The target was an LtfC/p132/Gp6 beta-sandwich domain-containing protein, of which the sequence below may represent a single domain. Its site comprised an exposed strand edge, a neighboring patch of nonpolar side chains and the surrounding loops. All structures and binding effects described here were computed, and none was measured.

Target sequence: MMADLGYQPLKGKLLLTTGADWVCTLSTGKPWPEGTTCWVKVGDLPQWDAAVTETTGTASFVVQSAVTDPVADRTPYTIYLRYPGSPTTEFAWFEDQVKRTRK

Starting design, an 80-residue minibinder: GSWRRIFVDDDKDGKRILYVEVDGNDIRILDKDDNLLARAERKSDGEFVRVYLDKNIRVDILFFQQGGLEIVFINVFIKN

Modelled complex:
Amino acid sequence: MMADLGYQPLKGKLLLTTGADWVCTLSTGKPWPEGTTCWVKVGDLPQWDAAVTETTGTASFVVQSAVTDPVADRTPYTIYLRYPGSPTTEFAWFEDQVKRTRK
Amino acid sequence: GSWRRIFVDDDKDGKRILYVEVDGNDIRILDKDDNLLARAERKSDGEFVRVYLDKNIRVDILFFQQGGLEIVFINVFIKN
């Protein structure tokens, strides 16, 4: 690694299956500040917002297959995490590509 | 050991709520009533666990390390 800044995005394929909703939970197991938000940008689509549980640092996504089925394999995605504040602290948490699966 | 419990909600249509519990390399998947659905073990070289609860339900569990924290990433795939 050329630089290690402590919030470098994690890599992982975003797995989508035709006809299935995207049901995804990300958990740190450690509290986030109240007002923390999390969302996913996939290609040029409008963002997908998580339900956030601050006490366990958990972000939960449920995105209907009607929204995810048109997403092509290898479409880039980023999951963003934003802590409240003045200014807010916003960073790319995960960054990779969609991987379409058959099952 | 100490089990870390992670809930998986499908709030949109009231479908299944699962819990994934992790203690070291041991993984348990439970239903909303705490009945054990499956057990699995982490492999050090994979960081990826795939569990089929039945022919229609697959759970993928990934583990990431960031800033001294272990991030658990859970995908649930339900075939219609």

In the starting model, V72, I74 and V76 in binder strand 7 formed backbone hydrogen bonds with target S27, T25 and V23, respectively. Side chains from binder strands 6 and 7 met the patch around target L10, L26, W93 and F94, while strand 1 lay beside target S27. Each mutant was made from, and compared with, the best design up to that point, termed the baseline.

## Mutant 1: F7Q+D9P

Both substitutions lay in binder strand 1, where F7 grazed target T25 and D9 lightly contacted target V23 and V62. The double mutant was predicted to bind better and became the baseline. Q7 brushed target T25, T58 and S60, and P9 rested against target S60 and V62. Binder V8 and K12 also gained contacts with target T25 and D21, respectively. Proline removes a charge and restricts the backbone, which may have helped seat the strand, but neither substitution was tested alone.

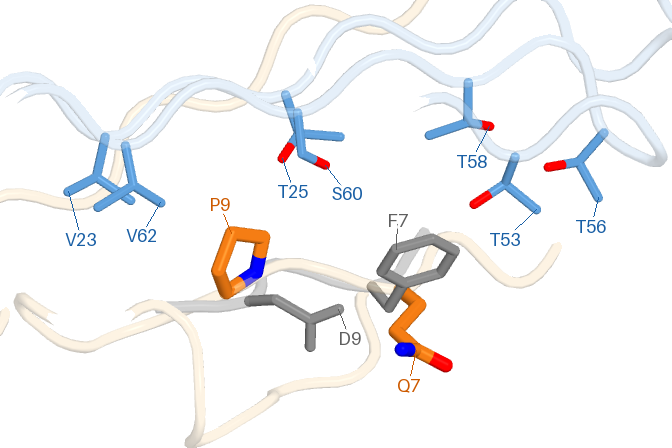
F7Q+D9P near target V23, T25, T58, S60 and V62, with old side chains in gray, new ones in orange and target residues in blue. Only one of the repeated predictions is pictured each time, with dashes for its possible hydrogen bonds; some don't hold up in repeat predictions, and the text doesn't count them.

## Mutant 2: F73Q

The ring of F73, in binder strand 7, lay against target C24, L26 and F94. Replacing it with glutamine gave a predicted loss. Q73 still reached target C24 and L26 but not F94. Binder Q66 also lost its hydrogen bond to target W93, and binder I71 parted from target T28 and W93. A polar amide was probably a poor match for this nonpolar patch.

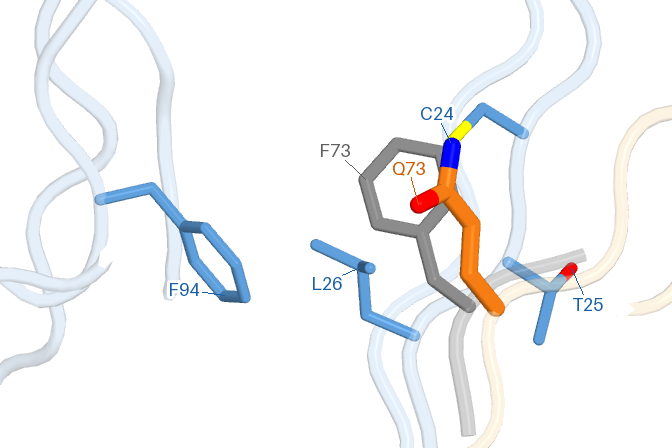
F73Q with target C24, T25, L26 and F94.

## Mutant 3: R4Y+I74F

Binder R4, in strand 1, hydrogen-bonded to the backbone of target S27 and T28, while I74, in strand 7, paired its backbone with target T25. The mutant ranked far lower, and it could not be placed reliably on the target. Losing the arginine's hydrogen bonds or crowding the paired strand with a ring could each have been responsible, and the two effects were not separated.

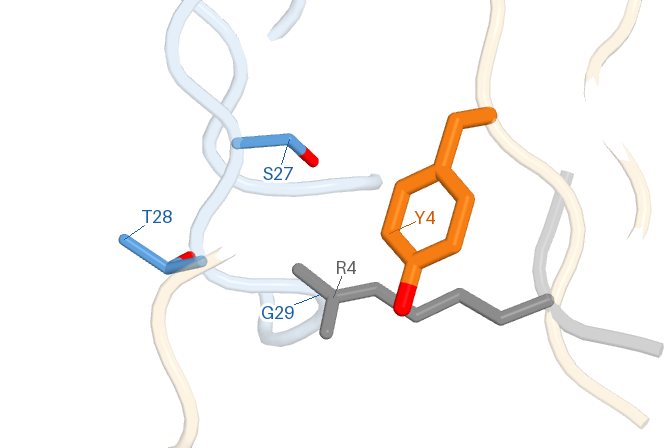
R4Y, with the mutant laid onto the baseline pose, beside target S27, T28 and G29.

## Mutant 4: V72N

V72 belonged to the paired stretch of binder strand 7, with its backbone bonded to that of target S27. Asparagine was computed to be strongly unfavorable, and no dependable binding arrangement emerged. Valine favors an extended strand much more than asparagine does, so the side chain may have mattered even though the contact ran through the backbone.

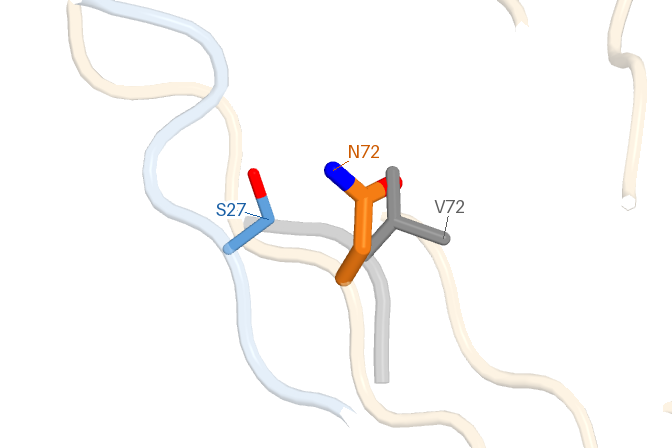
V72N opposite target S27.

## Mutant 5: Q66F

In the baseline model, Q66 of binder strand 6 hydrogen-bonded to target Y7 and W93 and lay against target Y7 and L10. Phenylalanine produced a large predicted loss, leaving the binder's position uncertain. Its ring cannot reproduce the amide's hydrogen bonds and may also have been too bulky for the space.

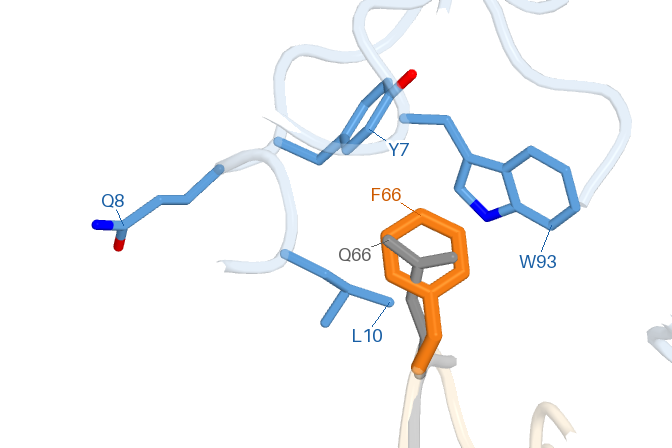
Q66F with target Y7, Q8, L10 and W93.

## Mutant 6: I6L

I6, in binder strand 1, rested on target S27. The leucine mutant was predicted to bind far worse, and its complex was too uncertain for contacts to be assigned. Leucine has the same atoms as isoleucine but branches farther from the backbone. The result suggested that this position depended on shape or strand preference as well as hydrophobicity.

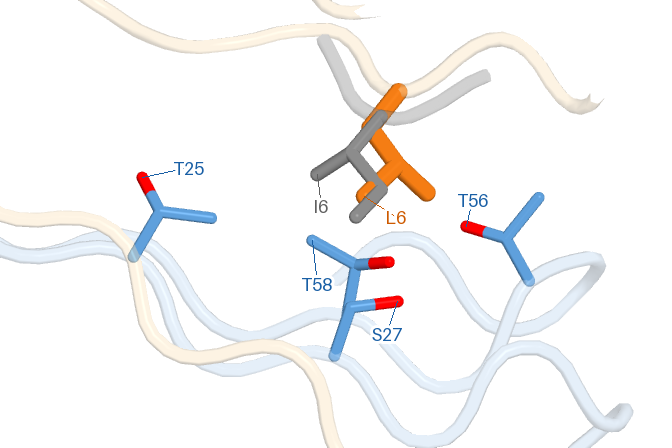
I6L near target T25, S27, T56 and T58.

## Mutant 7: K12E

K12, in a binder loop, contacted target D21 and made a backbone hydrogen bond to target Q64. Reversing its charge left the ranking about the same, and the baseline was retained. E12 had no persistent contact with the target. Any attraction between the lysine and the target aspartate apparently contributed little.

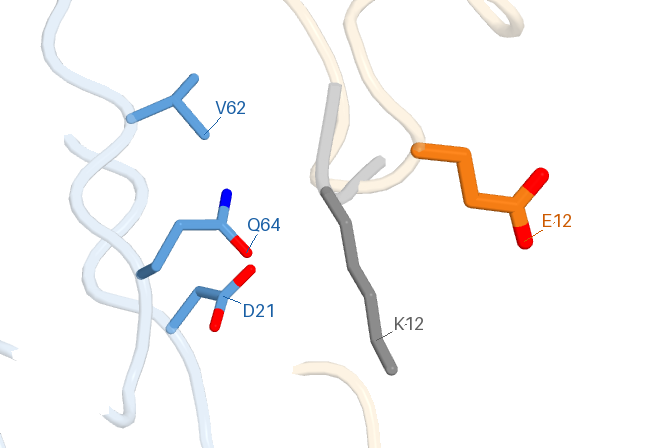
K12E with target D21, V62 and Q64.

## Mutant 8: N25D+G46D

N25 and G46 sat in binder loops, and neither consistently touched the target. Together, the aspartates were predicted to be harmless but no improvement, and they were not carried forward. Neither engaged the target, which probably explained the tolerance for added negative charge. Elsewhere, binder K12 lost its contact with target D21.

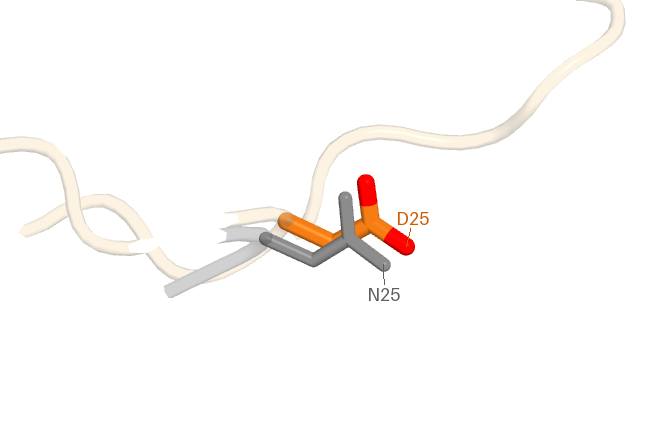
N25D, with no target residue close enough to be drawn.

## Mutant 9: R4P

This substitution removed the strand 1 arginine that hydrogen-bonded to the backbone of target S27 and T28. It was predicted to be very harmful. P4 instead touched target G29 and T56, and binder W3 settled against target S27, T28 and G29. Meanwhile, binder K12, Q66 and I71 lost their respective interactions with target D21, W93 and T28. Proline cannot donate hydrogen bonds, and the new packing seemingly did not make up for their loss.

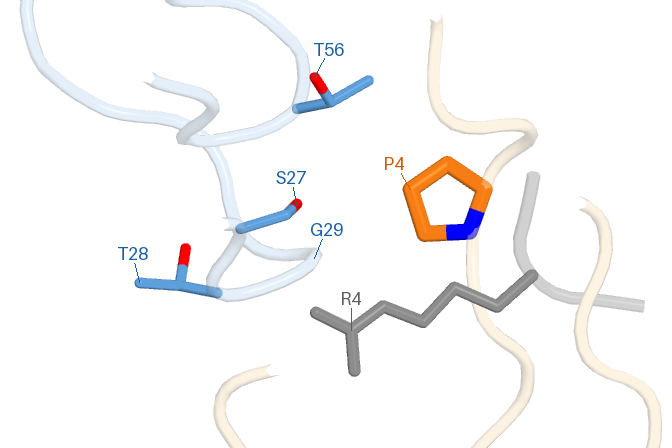
R4P beside target S27, T28, G29 and T56.

## Mutant 10: F73M

Methionine replaced the strand 7 phenylalanine that contacted target C24, L26 and F94. The mutant ranked higher, and F73M joined F7Q+D9P in the baseline. M73 kept the same partners, while binder I71 gained contact with target L10. Taken with F73Q, this suggested that the patch favored a nonpolar side chain without requiring a ring. The flexible methionine may have fitted it more easily.

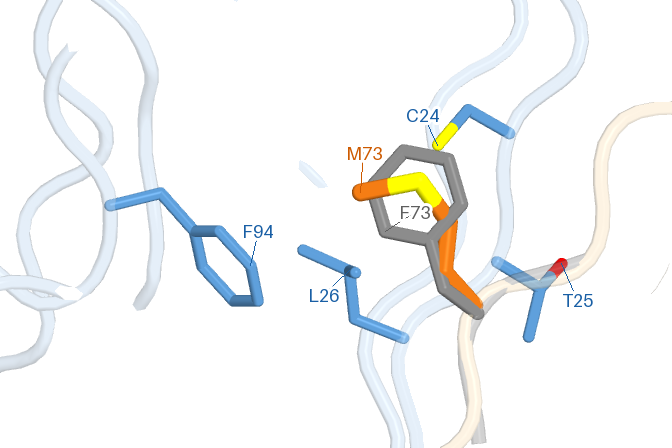
F73M with target C24, T25, L26 and F94.

## Mutant 11: Q7N

Q7, in binder strand 1, made only glancing contact with target T25, T58 and S60. Shortening it by a methylene group brought a large predicted loss. N7 brushed the same residues, although the hydrogen bond from binder Q66 to target W93 disappeared. The local contacts did not explain the size of the effect.

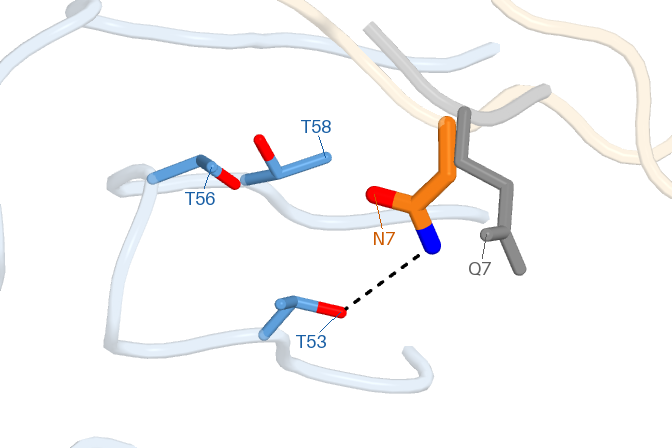
Q7N near target T53, T56 and T58.

## Mutant 12: Q66H

Binder Q66, in strand 6, lay against target L10 and hydrogen-bonded to target W93. With histidine there, the design was predicted to bind worse. H66 kept the packing but not the hydrogen bond, and binder I71 lost contact with target L10. Together with Q66F, this pointed to a role for the reach and bonding geometry of the glutamine amide.

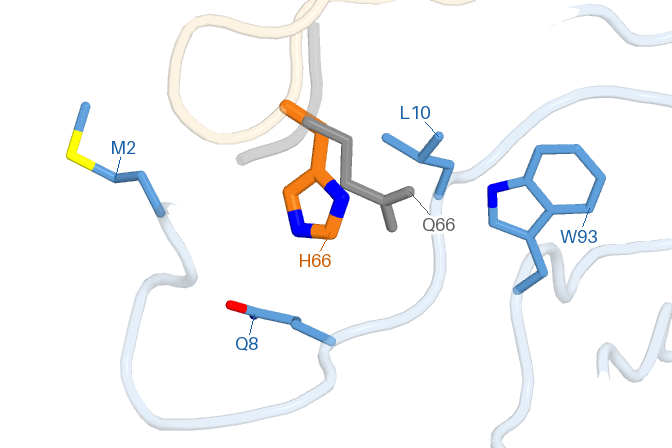
Q66H with target M2, Q8, L10 and W93.

## Mutant 13: K12V

In this baseline, binder loop residue K12 made a backbone hydrogen bond to target Q64. Valine was computed to be roughly neutral and was not adopted. V12 made no lasting target contact. Elsewhere, binder R58 bonded to the backbone of target R102, and binder F64 and F77 touched target G12 and T17, respectively. As with K12E, the lysine appeared dispensable.

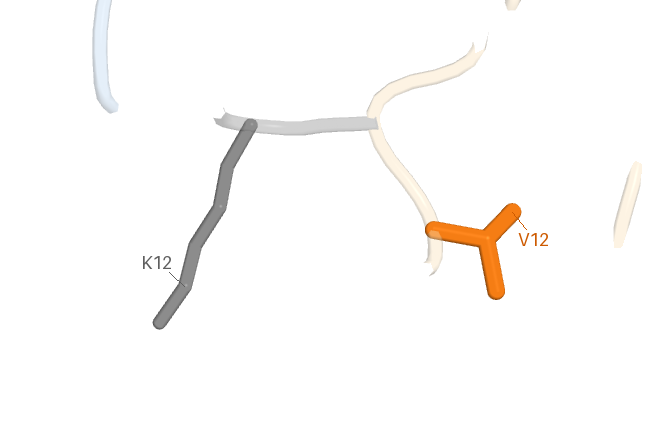
K12V, with the old binder laid onto the new pose and no target residue close enough to be drawn.

## Mutant 14: D10L

Binder loop residue D10 had no stable target contact in the baseline, though it had been near target D21 in the starting model. Leucine gave a predicted gain and was carried forward. Binder L10 only skimmed target V23 and V62, while binder P9 lost contact with target V62, as did binder M73 with target C24. With so little new packing, the benefit may have come from removing a negative charge near the target aspartate.

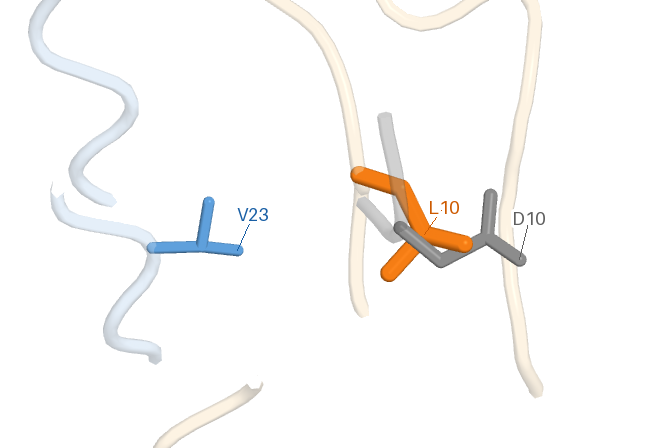
D10L beside target V23.

## Mutant 15: I71V

I71, in binder strand 7, nestled against target T28, W93 and F94. The valine mutant ranked about level with the baseline, which stayed unchanged. V71 kept target W93 and F94 as partners and exchanged target T28 for target L10. The smaller branched side chain apparently sufficed to cover the aromatic residues.

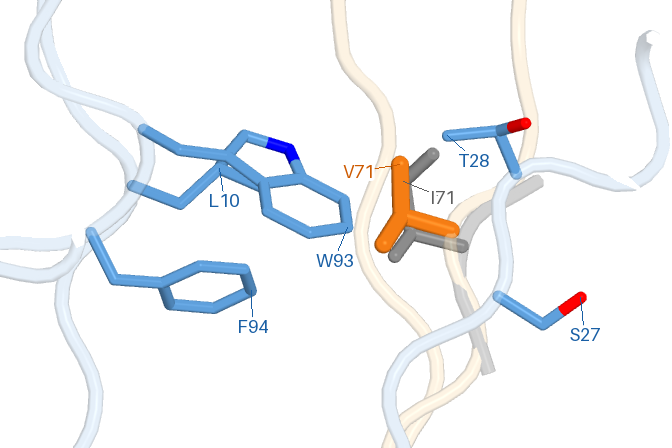
I71V with target L10, S27, T28, W93 and F94.

## Mutant 16: L10V

The leucine now at binder loop position 10 lightly touched target V23 and V62. Changing it to valine made little difference to predicted binding, so leucine was kept. V10 sat against target V23, and binder M73 regained contact with target C24. The similar results for these uncharged residues fitted the idea that removing the aspartate mattered more than the replacement's exact shape.

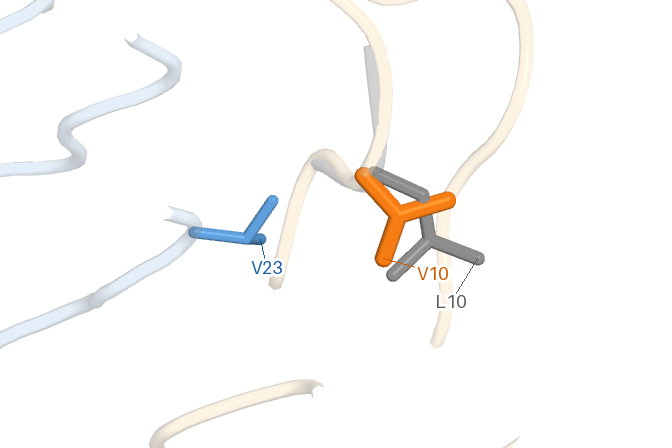
Binder L10V beside target V23.

## Mutant 17: P9M

P9, in binder strand 1, rested on target S60. Methionine was predicted to be neither helpful nor harmful and was not retained. Its longer side chain reached target A51 and V62 as well as S60. The wider contact may have been offset by greater flexibility, and the proline ring did not appear essential.

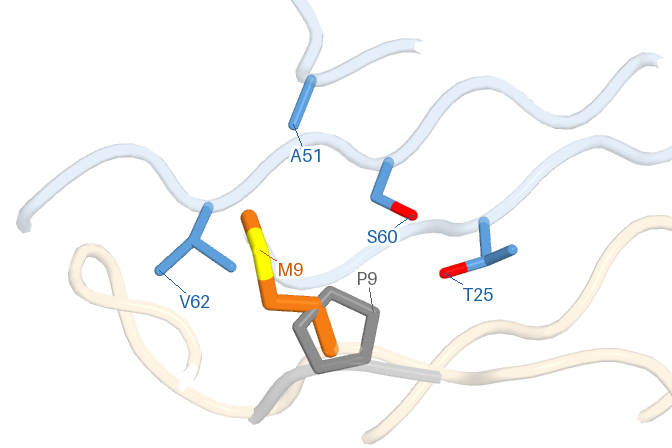
P9M with target T25, A51, S60 and V62.

## Mutant 18: F64Y

The ring of F64, in binder strand 6, contacted target L10 and F94. Tyrosine ranked about the same, leaving the baseline in place. Y64 preserved those contacts, and binder M73 again touched target C24. The added hydroxyl found no hydrogen-bond partner on the target, so the ring probably served as before.

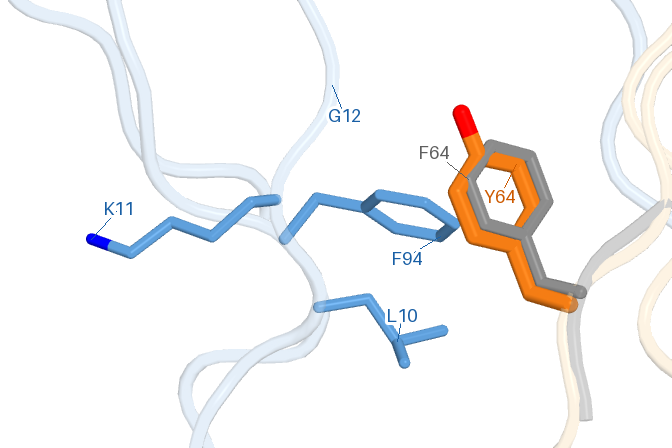
F64Y with target L10, K11, G12 and F94.

## Mutant 19: F64W

Tryptophan replaced the same binder phenylalanine, which lay against target L10 and F94. Predicted binding was essentially unchanged, and phenylalanine was kept. W64 maintained the packing and added a hydrogen bond to the backbone of target K11. Binder M73 regained target C24, but binder N80 lost its bond to the backbone of target G19. The site appeared to have room for a larger ring, with these changes perhaps offsetting one another.

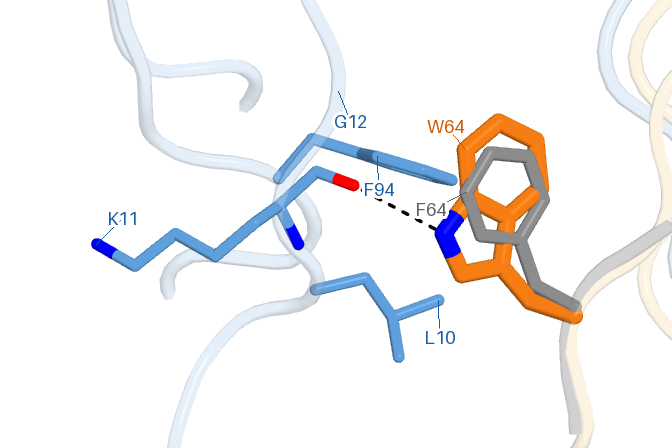
F64W with target L10, K11, G12 and F94.

## Final design and interface preferences

The best design was mutant 14, which carried F7Q+D9P+D10L+F73M. It ranked far higher than the starting design, and its interface was predicted with confidence.

Final sequence: GSWRRIQVPLDKDGKRILYVEVDGNDIRILDKDDNLLARAERKSDGEFVRVYLDKNIRVDILFFQQGGLEIVMINVFIKN

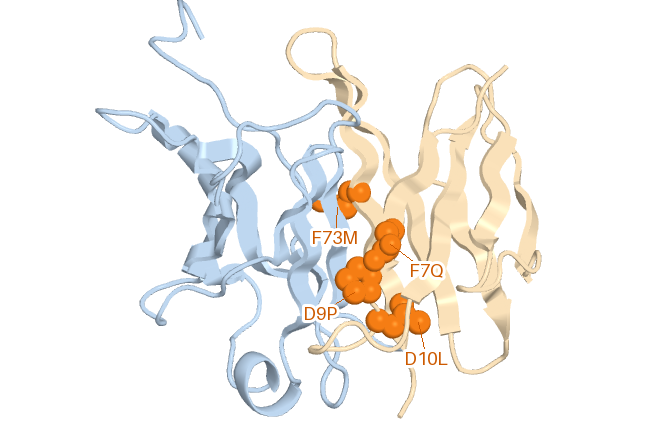
The whole final complex, with the target in pale blue, the binder in pale orange and the side chains that differ from the start as orange spheres.

The predictions favored a binder that paired with the target's strand edge at V23, T25 and S27, here through the strand-forming binder residues V76, I74 and V72. Beside that edge, the patch around target L10, L26, W93 and F94 suited nonpolar binder side chains: methionine ahead of phenylalanine at 73, isoleucine or valine at 71, and any of the tested aromatic residues at 64. Glutamine was preferred at binder position 66, where it bonded to target W93. That bond was missing from several lower-ranked mutants.

In binder strand 1, the predictions favored arginine at 4 for hydrogen bonds to the target backbone, isoleucine at 6, and glutamine over asparagine at 7. Proline and methionine served about equally at binder position 9, as did leucine and valine at 10. Binder loop positions 12, 25 and 46 tolerated the substitutions tried.

The binder features to avoid, on these predictions, were a polar amide at 72 or 73, proline at 4, phenylalanine or histidine at 66, aspartate at 10, and the combination R4Y+I74F. Chemical similarity was no guarantee in strand 1, where both I6L and Q7N brought large predicted losses.